The target is 2-dehydropantoate 2-reductase, an enzyme of pantothenate biosynthesis.

Target sequence: MNIIIFGAGGVGSYFAAKLLEAGHEVLLVARGEHLDALQTNGLVLSHPTLHFSHPVKALDMEALSHLDPHHYDVILLLTKSTATREAAASLAQWLKRQIIPPYIVSLQNGVENEAILCDYFAEEFVIGGLTRKIGAHVVAPGCVNAVGSAETILGMMRTTSENETFLETLAKTFNEAGIPTQTTYDIEQELWKKLIINNGVNALCALLGVKTGVLFDHTKLSSIVQGLMQETAAAARALLVKITEADVEAMFELIKHFDSIKPSMLVDLEQNRSIEIEEICGVVIRALHQIGVDAPYTKTISTLLEFKLGEKQ

Its site combines a hydrophobic patch, formed by helices and a loop, with exposed strands and several basic side chains. The binder is a 66-residue minibinder with three helices.

Starting binder: NRRRRRRERRLRRAELFMELFFILFGDDPETEEEMEMMKEELIEELRRVLDDDDEDLDAFLDMYEE

Co-folded model of the target and the binder:
């Protein structure tokens, strides 16, 4: 299979290394010093079960735009979700003359990436994806450290008999490369369940400077968590994604029954980095706004967190 | 048997914890210090979930290659 990895960060490099080891043709799209190192020194990836150090084919979007798109079967989009629209616009320009373009897979975090891709590409060529149980980062230009299995769920945005066959082939390709992969008929449900968990606790933990367990030991805070989760479920339903009351209860009980976790927004806040308020909280507010419904829990928490960020910057 | 069923329940709880942990902590630590913090917190919490049974921890980590 001829594969483009669009975004050669930590997770993107892990996918590249696994697919190259399995004997697939992989092209990395990257930029800056990381691209220079990939071109000069190859990819170095450290993982408990894979030590990869090999030359790789890497280029930037400008160089990619001069290649023949017909050569490639699939593009794996692994940039930050904030870059999705820019990436989609650039790829659409490159692919605009293709009768049968490559499939495009979003393996990014967030619930909006697939809809953005569908603004630029026919839905029958867009694959939604969710990767979990993986942690990875670029240690130095061209060097990546990763842990975990990268368990993946894939689903077509619009199923046809031809693309269902391709989706099964792609899932088999990932599994044979040692990336545990399943397919689903409802990838949006899987993405929104993840968001219920994140909007339920992530911003609130960052605002309060606490781990998740503190929220559930406090009756009033746990009521706020419930309100945040219910607003997220209502946002999903406003976008015609199936989320039941039982799903919300299951997510609430899941977090309540485990020991404390320090969520990513709190880590980012402590490190004076940008945090994903729009990608986690903003999407809920916007989805409910489309049907004229308020999101008071989500708006309050996100507004207070934005204010706190303004004080630290 | 009872011992086997108890072990299977603990391993299922460890899998659920792994899923939750990565959902909330994220998949893109920005520094080597954050990567090490992630690994340390993950292993410490797995020990607690697996009732400090080193054999179960080793078996679980082998399954997830950690």
């Amino acid at each position: 299979m001829n594969i483009i990895i669009f975004g050669a960060g930590g997770v993107g490099s892990y996918f590249a290394a696994k697919l190259l080891e399995a004997g697939h043709e992989v092209l990395l799209v990257a930029r800056g010093e990381h691209l220079d190192a990939l071109q000069t020194n190859g990819l170095v990836l450290s993982h408990p079960t894979l030590h990869f150090s090999h030359p790789v084919k890497a280029l930037d979007m400008e160089a990619l735009s001069h290649l023949d798109p017909h050569h490639y079967d699939v593009i794996l989009l692994l940039t930050k979700s904030t870059a999705t629209r820019e990436a989609a616009a650039s790829l659409a320009q490159w692919l605009k003359r293709q009768i049968i373009p490559p499939y495009i897979v979003s393996l990014q975090n967030g619930v909006e990436n697939e809809a953005i891709l569908c603004d630029y590409f026919a839905e029958e060529f867009v694959i939604g994806g969710l990767t979990r149980k993986i942690g990875a980062h670029v240690v130095a230009p061209g060097c990546v450290n990763a842990v975990g299995s990268a368990e993946t769920i894939l689903g077509m945005m619009r199923t046809t008999s031809e693309n269902e066959t391709f989706l099964e082939t792609l899932a088999k390709t990932f599994n044979e490369a040692g990336i545990p992969t399943q397919t689903t008929y409802d990838i949006e449900q899987e993405l929104w369940k993840k968001l219920i968990i994140n909007n339920g606790v992530n911003a609130l933990c960052a605002l309060l400077g606490v781990k998740t367990g503190v929220l559930f030991d406090h009756t009033k805070l746990s009521s706020i968590v419930q309100g945040l989760m219910q607003e997220t479920a209502a946002a999903a339903r406003a976008l015609l994604v199936k989320i039941t009351e039982a799903d919300v209860e299951a997510m609430f009980e899941l977090i309540k029954h485990f020991d404390s976790i320090k969520p990513s927004m709190l880590v980012d806040l402590e490190q004076n980095r940008s945090i994903e308020i729009e990608e986690i909280c903003g999407v809920v507010i916007r989805a409910l706004h489309q049907i004229g419904v308020d999101a008071p829990y989500t708006k309050t928490i996100s507004t207070l967190l934005e204010f706190k960020l303004g004080e630290k910057q | 048997n009872r011992r086997r069923r108890r072990r299977e329940r603990r391993l299922r709880r460890a899998e659920l914890f792994m899923e939750l942990f990565f959902i909330l902590f994220g998949d893109d630590p920005e520094t080597e210090e954050e990567m090490e913090m992630m690994k340390e917190e993950l292993i410490e919490e797995l020990r607690r979930v697996l009732d400090d049974d080193d054999e179960d921890l080793d078996a679980f980590l082998d399954m997830y290659e950690e």

All structures and outcomes here are computed, so even plausible effects on binding remain unmeasured predictions.

## Trial 1: L16Q/F25R/M35F

Binder L16, in the first helix, rests on target F258, while F25 only grazes target K262, S264 and V267. M35, in the second helix, lies against target A136, H137 and V147.

The variant scores far above the starting design, and all three substitutions are kept. Q16 adds target L254, R25 settles against V267, and F35 extends to N145 and A146. The broad aromatic ring plausibly covers this strand surface better than methionine, though no substitution can be credited alone.

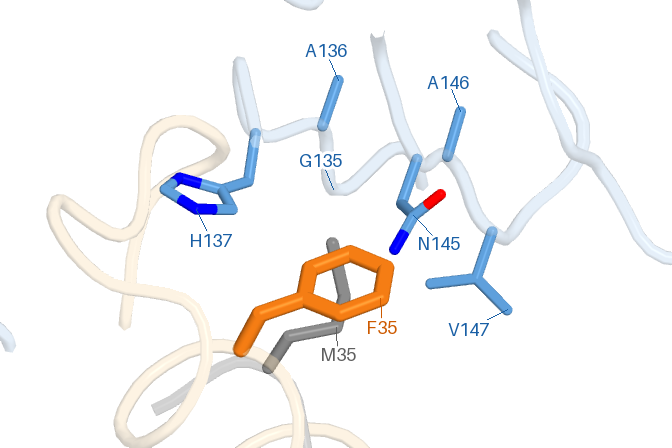
M35F beside target H137, N145, A146 and V147, with the old side chain gray, the new one orange and target residues blue. Dashes in these pictures mark polar contacts in a single prediction; only those that persist from model to model count as bonds in the text.

## Trial 2: E19D/F22Y

In the first helix, binder E19 forms a salt bridge with target R132 and touches K133, while F22 leans on target K133 and I134.

The result is level with the best design so far, which stays unchanged. D19 and Y22 keep the same partners, suggesting that preserving the charge and the ring is enough.

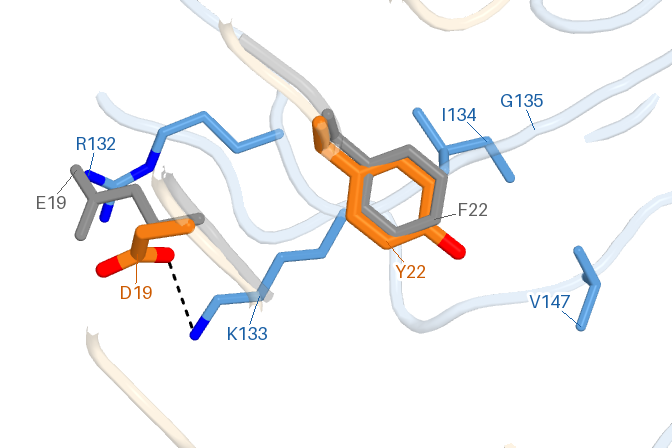
E19D and F22Y near target R132, K133 and I134.

## Trial 3: R13K/D27M/E41I

Binder R13 hydrogen-bonds to target H257, and E41 only skims target K262. D27, in the loop after the first helix, touches target V11 and I134, hydrogen-bonds to N109 and pairs backbones with A136.

This combination underperforms badly in silico and is dropped. No reliable binding mode emerges. Methionine cannot reproduce aspartate's polar interactions, making D27M a reasonable but unproven suspect.

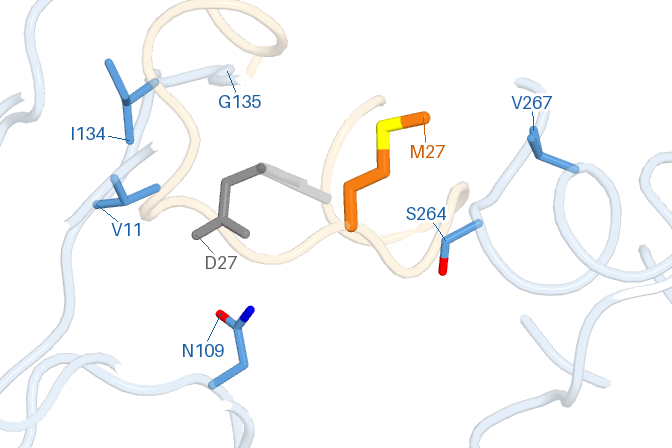
D27M, overlaid on the earlier design's pose, near target V11, N109 and I134.

## Trial 4: E19Y/T31Y/V49M

Binder E19 pairs with target R132, loop residue T31 brushes target H137, and V49 in the second helix contacts target F258.

The variant scores far below the best design so far and is discarded. Its placement is too uncertain to read contacts from. Losing the charge that D19 preserved may matter, as may the added bulk at all three positions.

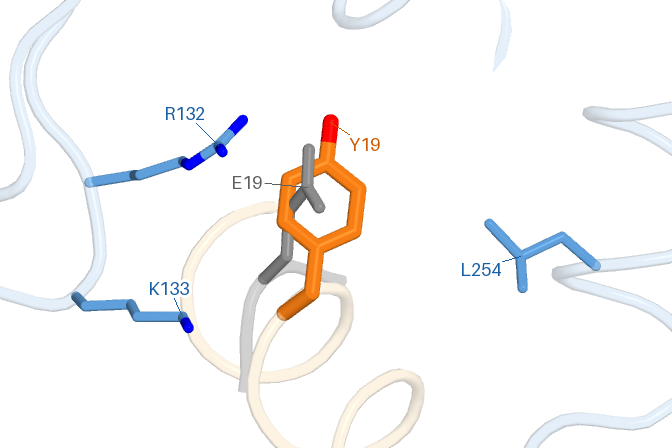
E19Y near target R132, K133 and L254.

## Trial 5: P29G/E34I

Binder loop residue P29 lies against target A136, its backbone hydrogen-bonded to H137. E34, in the second helix, touches target V267 and forms a salt bridge with R273.

In silico, the pair underperforms by a wide margin, and neither is retained. I34 contacts target Q271 and R273 without a salt bridge. G29 makes little contact, and binder D27 loses target V11 and I134. Glycine may loosen a loop that proline holds in shape.

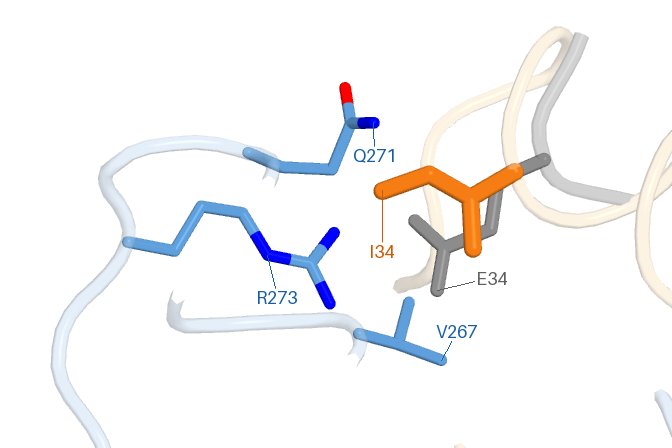
E34I beside target V267, Q271 and R273.

## Trial 6: F21R/E34D

Binder F21, in the first helix, rests on target I261. E34 again starts out paired with target R273.

The design falls far below the best so far and is set aside. D34 keeps the salt bridge, but R21 scarcely reaches I261, and binder M18 and F22 also lose contacts. The likelier problem is putting a charge where a ring covered hydrophobic surface.

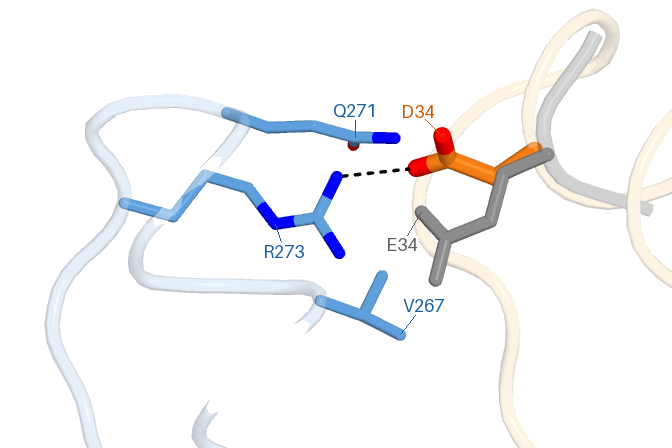
E34D beside target V267, Q271 and R273.

## Trial 7: D28E/E65S

Binder loop residue D28 forms a salt bridge with target K80. Near the C-terminus, E65 touches target P48 and hydrogen-bonds through its backbone to T49.

This variant outperforms the best design so far in silico and replaces it. E28 trades K80 for hydrogen bonds to the backbone of target G10 and V11, whose amide groups should suit a carboxylate with longer reach. S65 makes little contact, but binder M63 now meets target H47 and T49 and pairs backbones with G148. Either change could contribute.

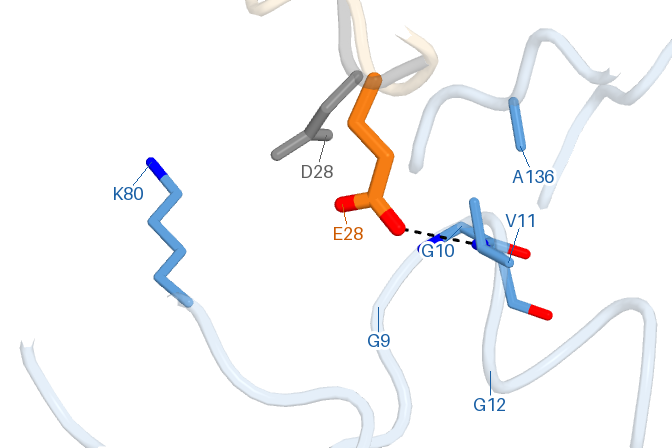
D28E near target G10, V11 and K80.

## Trial 8: E28L/D62Y

Binder E28 holds the backbone of target G10 and V11, while D62, in the third helix, only just reaches target P48 and T49.

The pair scores below the best design so far and is not kept. L28 shifts to target I134, G135 and V147, and Y62 finds no consistent partner. Leucine's side chain cannot hydrogen-bond, and its new contacts apparently do not compensate.

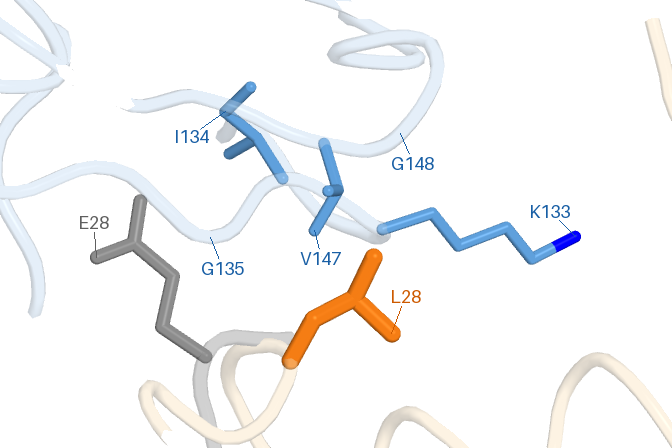
E28L, with the old binder overlaid on the new pose, near target I134, G135 and V147.

## Trial 9: E28D/E30D/E32P

Binder E28 engages target G10 and V11, and its loop neighbor E30 forms a salt bridge with target K80. Early in the second helix, the backbone of E32 hydrogen-bonds to target H137.

The variant underperforms in silico, so the best design so far stands. D28 returns to K80, while D30 pairs with target R273 but sits near the like-charged D268. P32 touches H137 and V139 without the hydrogen bond, and binder M63 loses contacts. The result fits a preference for glutamate at position 28, without isolating it.

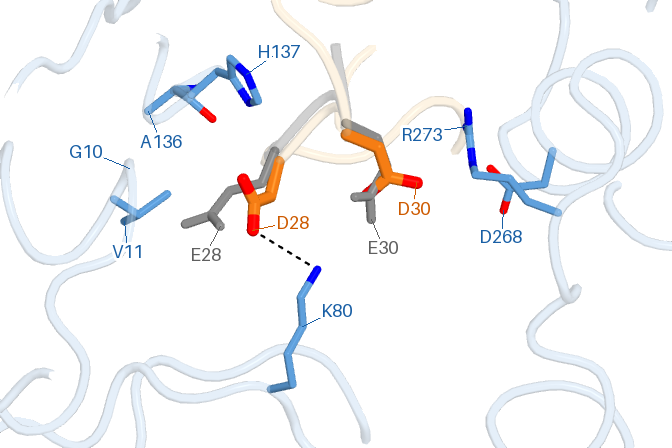
E28D and E30D near target G10, V11, K80, D268 and R273.

## Trial 10: E30P/E34L/M63P

Binder E30 and E34 form salt bridges with target K80 and R273, respectively. M63, in the third helix, contacts target H47, T49, G148 and S149.

The outcome is essentially a tie, and nothing is carried forward. P30 touches R273, L34 lies against target V267 and Q271, and P63 keeps the backbone hydrogen bond to G148. Both salt bridges therefore seem replaceable, which points more toward P29G than the lost charge in trial 5.

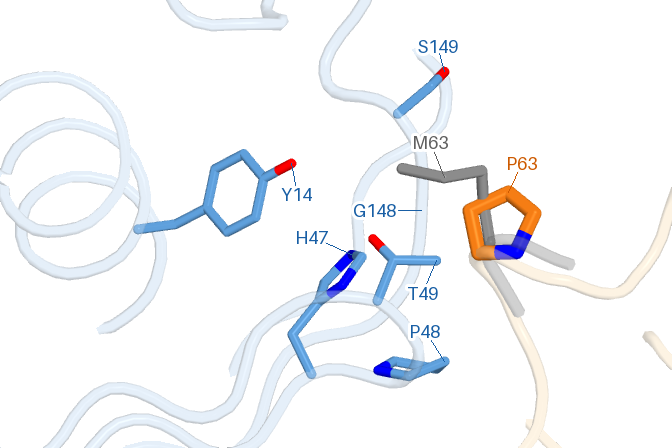
M63P near target H47, T49, G148 and S149.

## Trial 11: F22I/E32Y

Binder F22 covers target K133 and I134, and E32 makes its backbone hydrogen bond to target H137.

Together the substitutions score far below the best design so far and are rejected. Y32 keeps that bond and adds target V139, whereas I22 nearly loses both partners. Since tyrosine was tolerated at position 22, this surface probably needs an aromatic ring's reach.

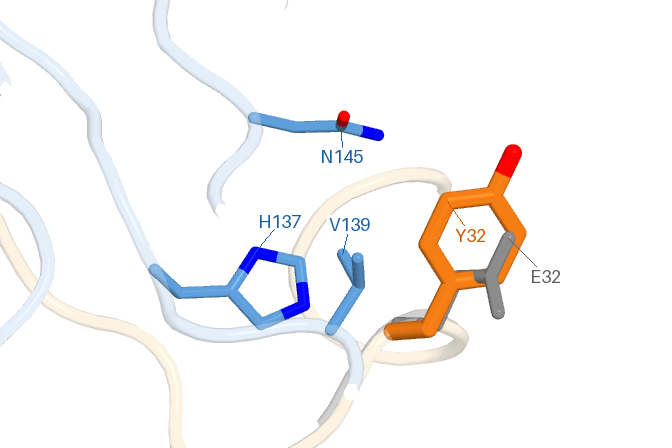
E32Y beside target H137, V139 and N145.

## Trial 12: D27P/E28K

These adjacent binder acids hydrogen-bond to the target, D27 with N109 and A136, and E28 with G10 and V11.

The variant underperforms heavily in silico and goes no further. Both new residues make only glancing contact, and binder P29 loses its bond to target H137. Proline lacks a backbone NH and lysine reverses the charge, so the loop's polar network probably cannot form.

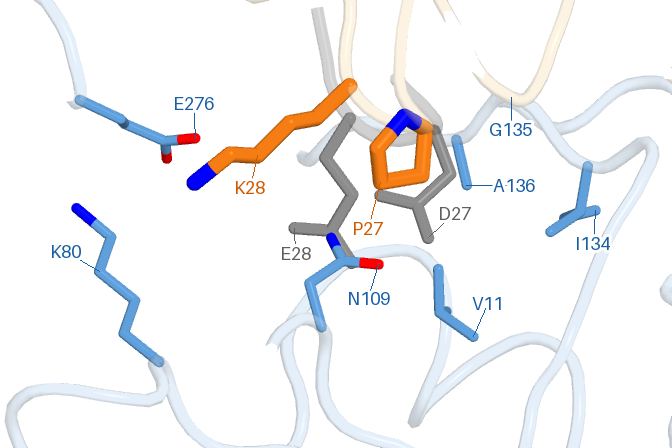
D27P and E28K near target V11, K80, N109 and A136.

## Trial 13: L24H/D27G/S65E

Binder L24, late in the first helix, nestles among target I197, N198, V201, I261 and P263, with backbone hydrogen bonds to N202 and S264. D27 holds target N109 and A136, while S65 brushes P48.

The design scores far below the best so far and is abandoned. The complex cannot be modelled with confidence. A polar histidine in a largely hydrophobic pocket and the loss of D27's side chain are both plausible causes.

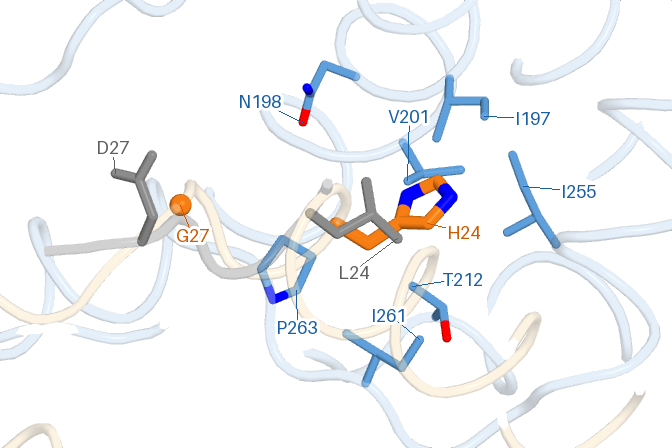
L24H and D27G, overlaid on the earlier design's pose, with target I197, V201, I261 and P263.

## Trial 14: R13M/M18I

In the first helix, binder R13 lies against target H257 and M18 against target K133.

This pair scores above the best design so far, and both are adopted. M13 contacts target F258 as well as H257, I18 keeps K133, and binder E19 regains contact with that lysine. Methionine may suit the aromatic surface better than arginine, but these small contact changes do not fully explain the gain.

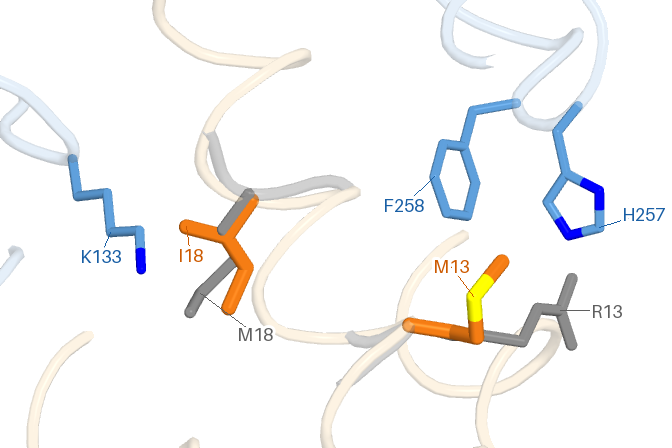
R13M and M18I beside target K133, H257 and F258.

## What the predictions favor

The best design overall carries R13M/L16Q/M18I/F25R/D28E/M35F/E65S. It scores far above the start, with a confidently predicted interface.

Final binder: NRRRRRRERRLRMAEQFIELFFILRGDEPETEEEFEMMKEELIEELRRVLDDDDEDLDAFLDMYSE

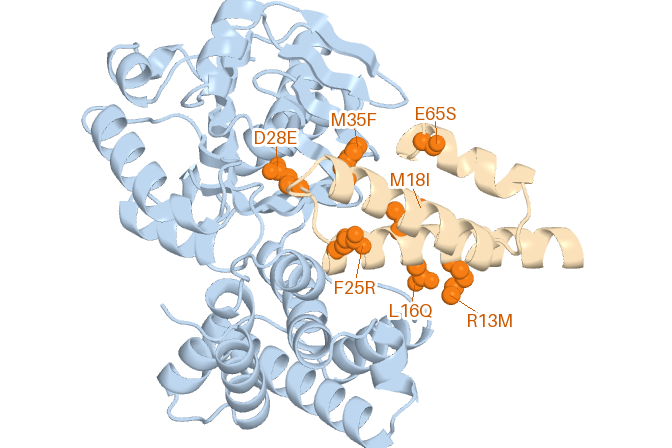
The final complex, with the target pale blue, the binder pale orange and side chains that differ from the start as orange spheres.

The predictions favor a hydrophobic first helix, with binder M13, F17, L20, F21, I23 and L24 covering the patch around target I197, V201, F258 and I261. Beside target R132, K133 and I134, they favor an acid at binder position 19 and an aromatic ring at 22. In the binder's loop, the preferred pattern is D27 for target N109 and A136, E28 for the G10 and V11 backbone, and P29, probably for shape. Binder F35 covers the target strands around H137 and V147, while positions 30, 34 and 63 appear more forgiving.

The changes to avoid are polar or charged side chains at binder positions 21 and 24, a smaller aliphatic residue at 22, glycine at 29, and loss of the acids at 19, 27 or 28. Because every trial combines substitutions, each of these preferences remains an inference.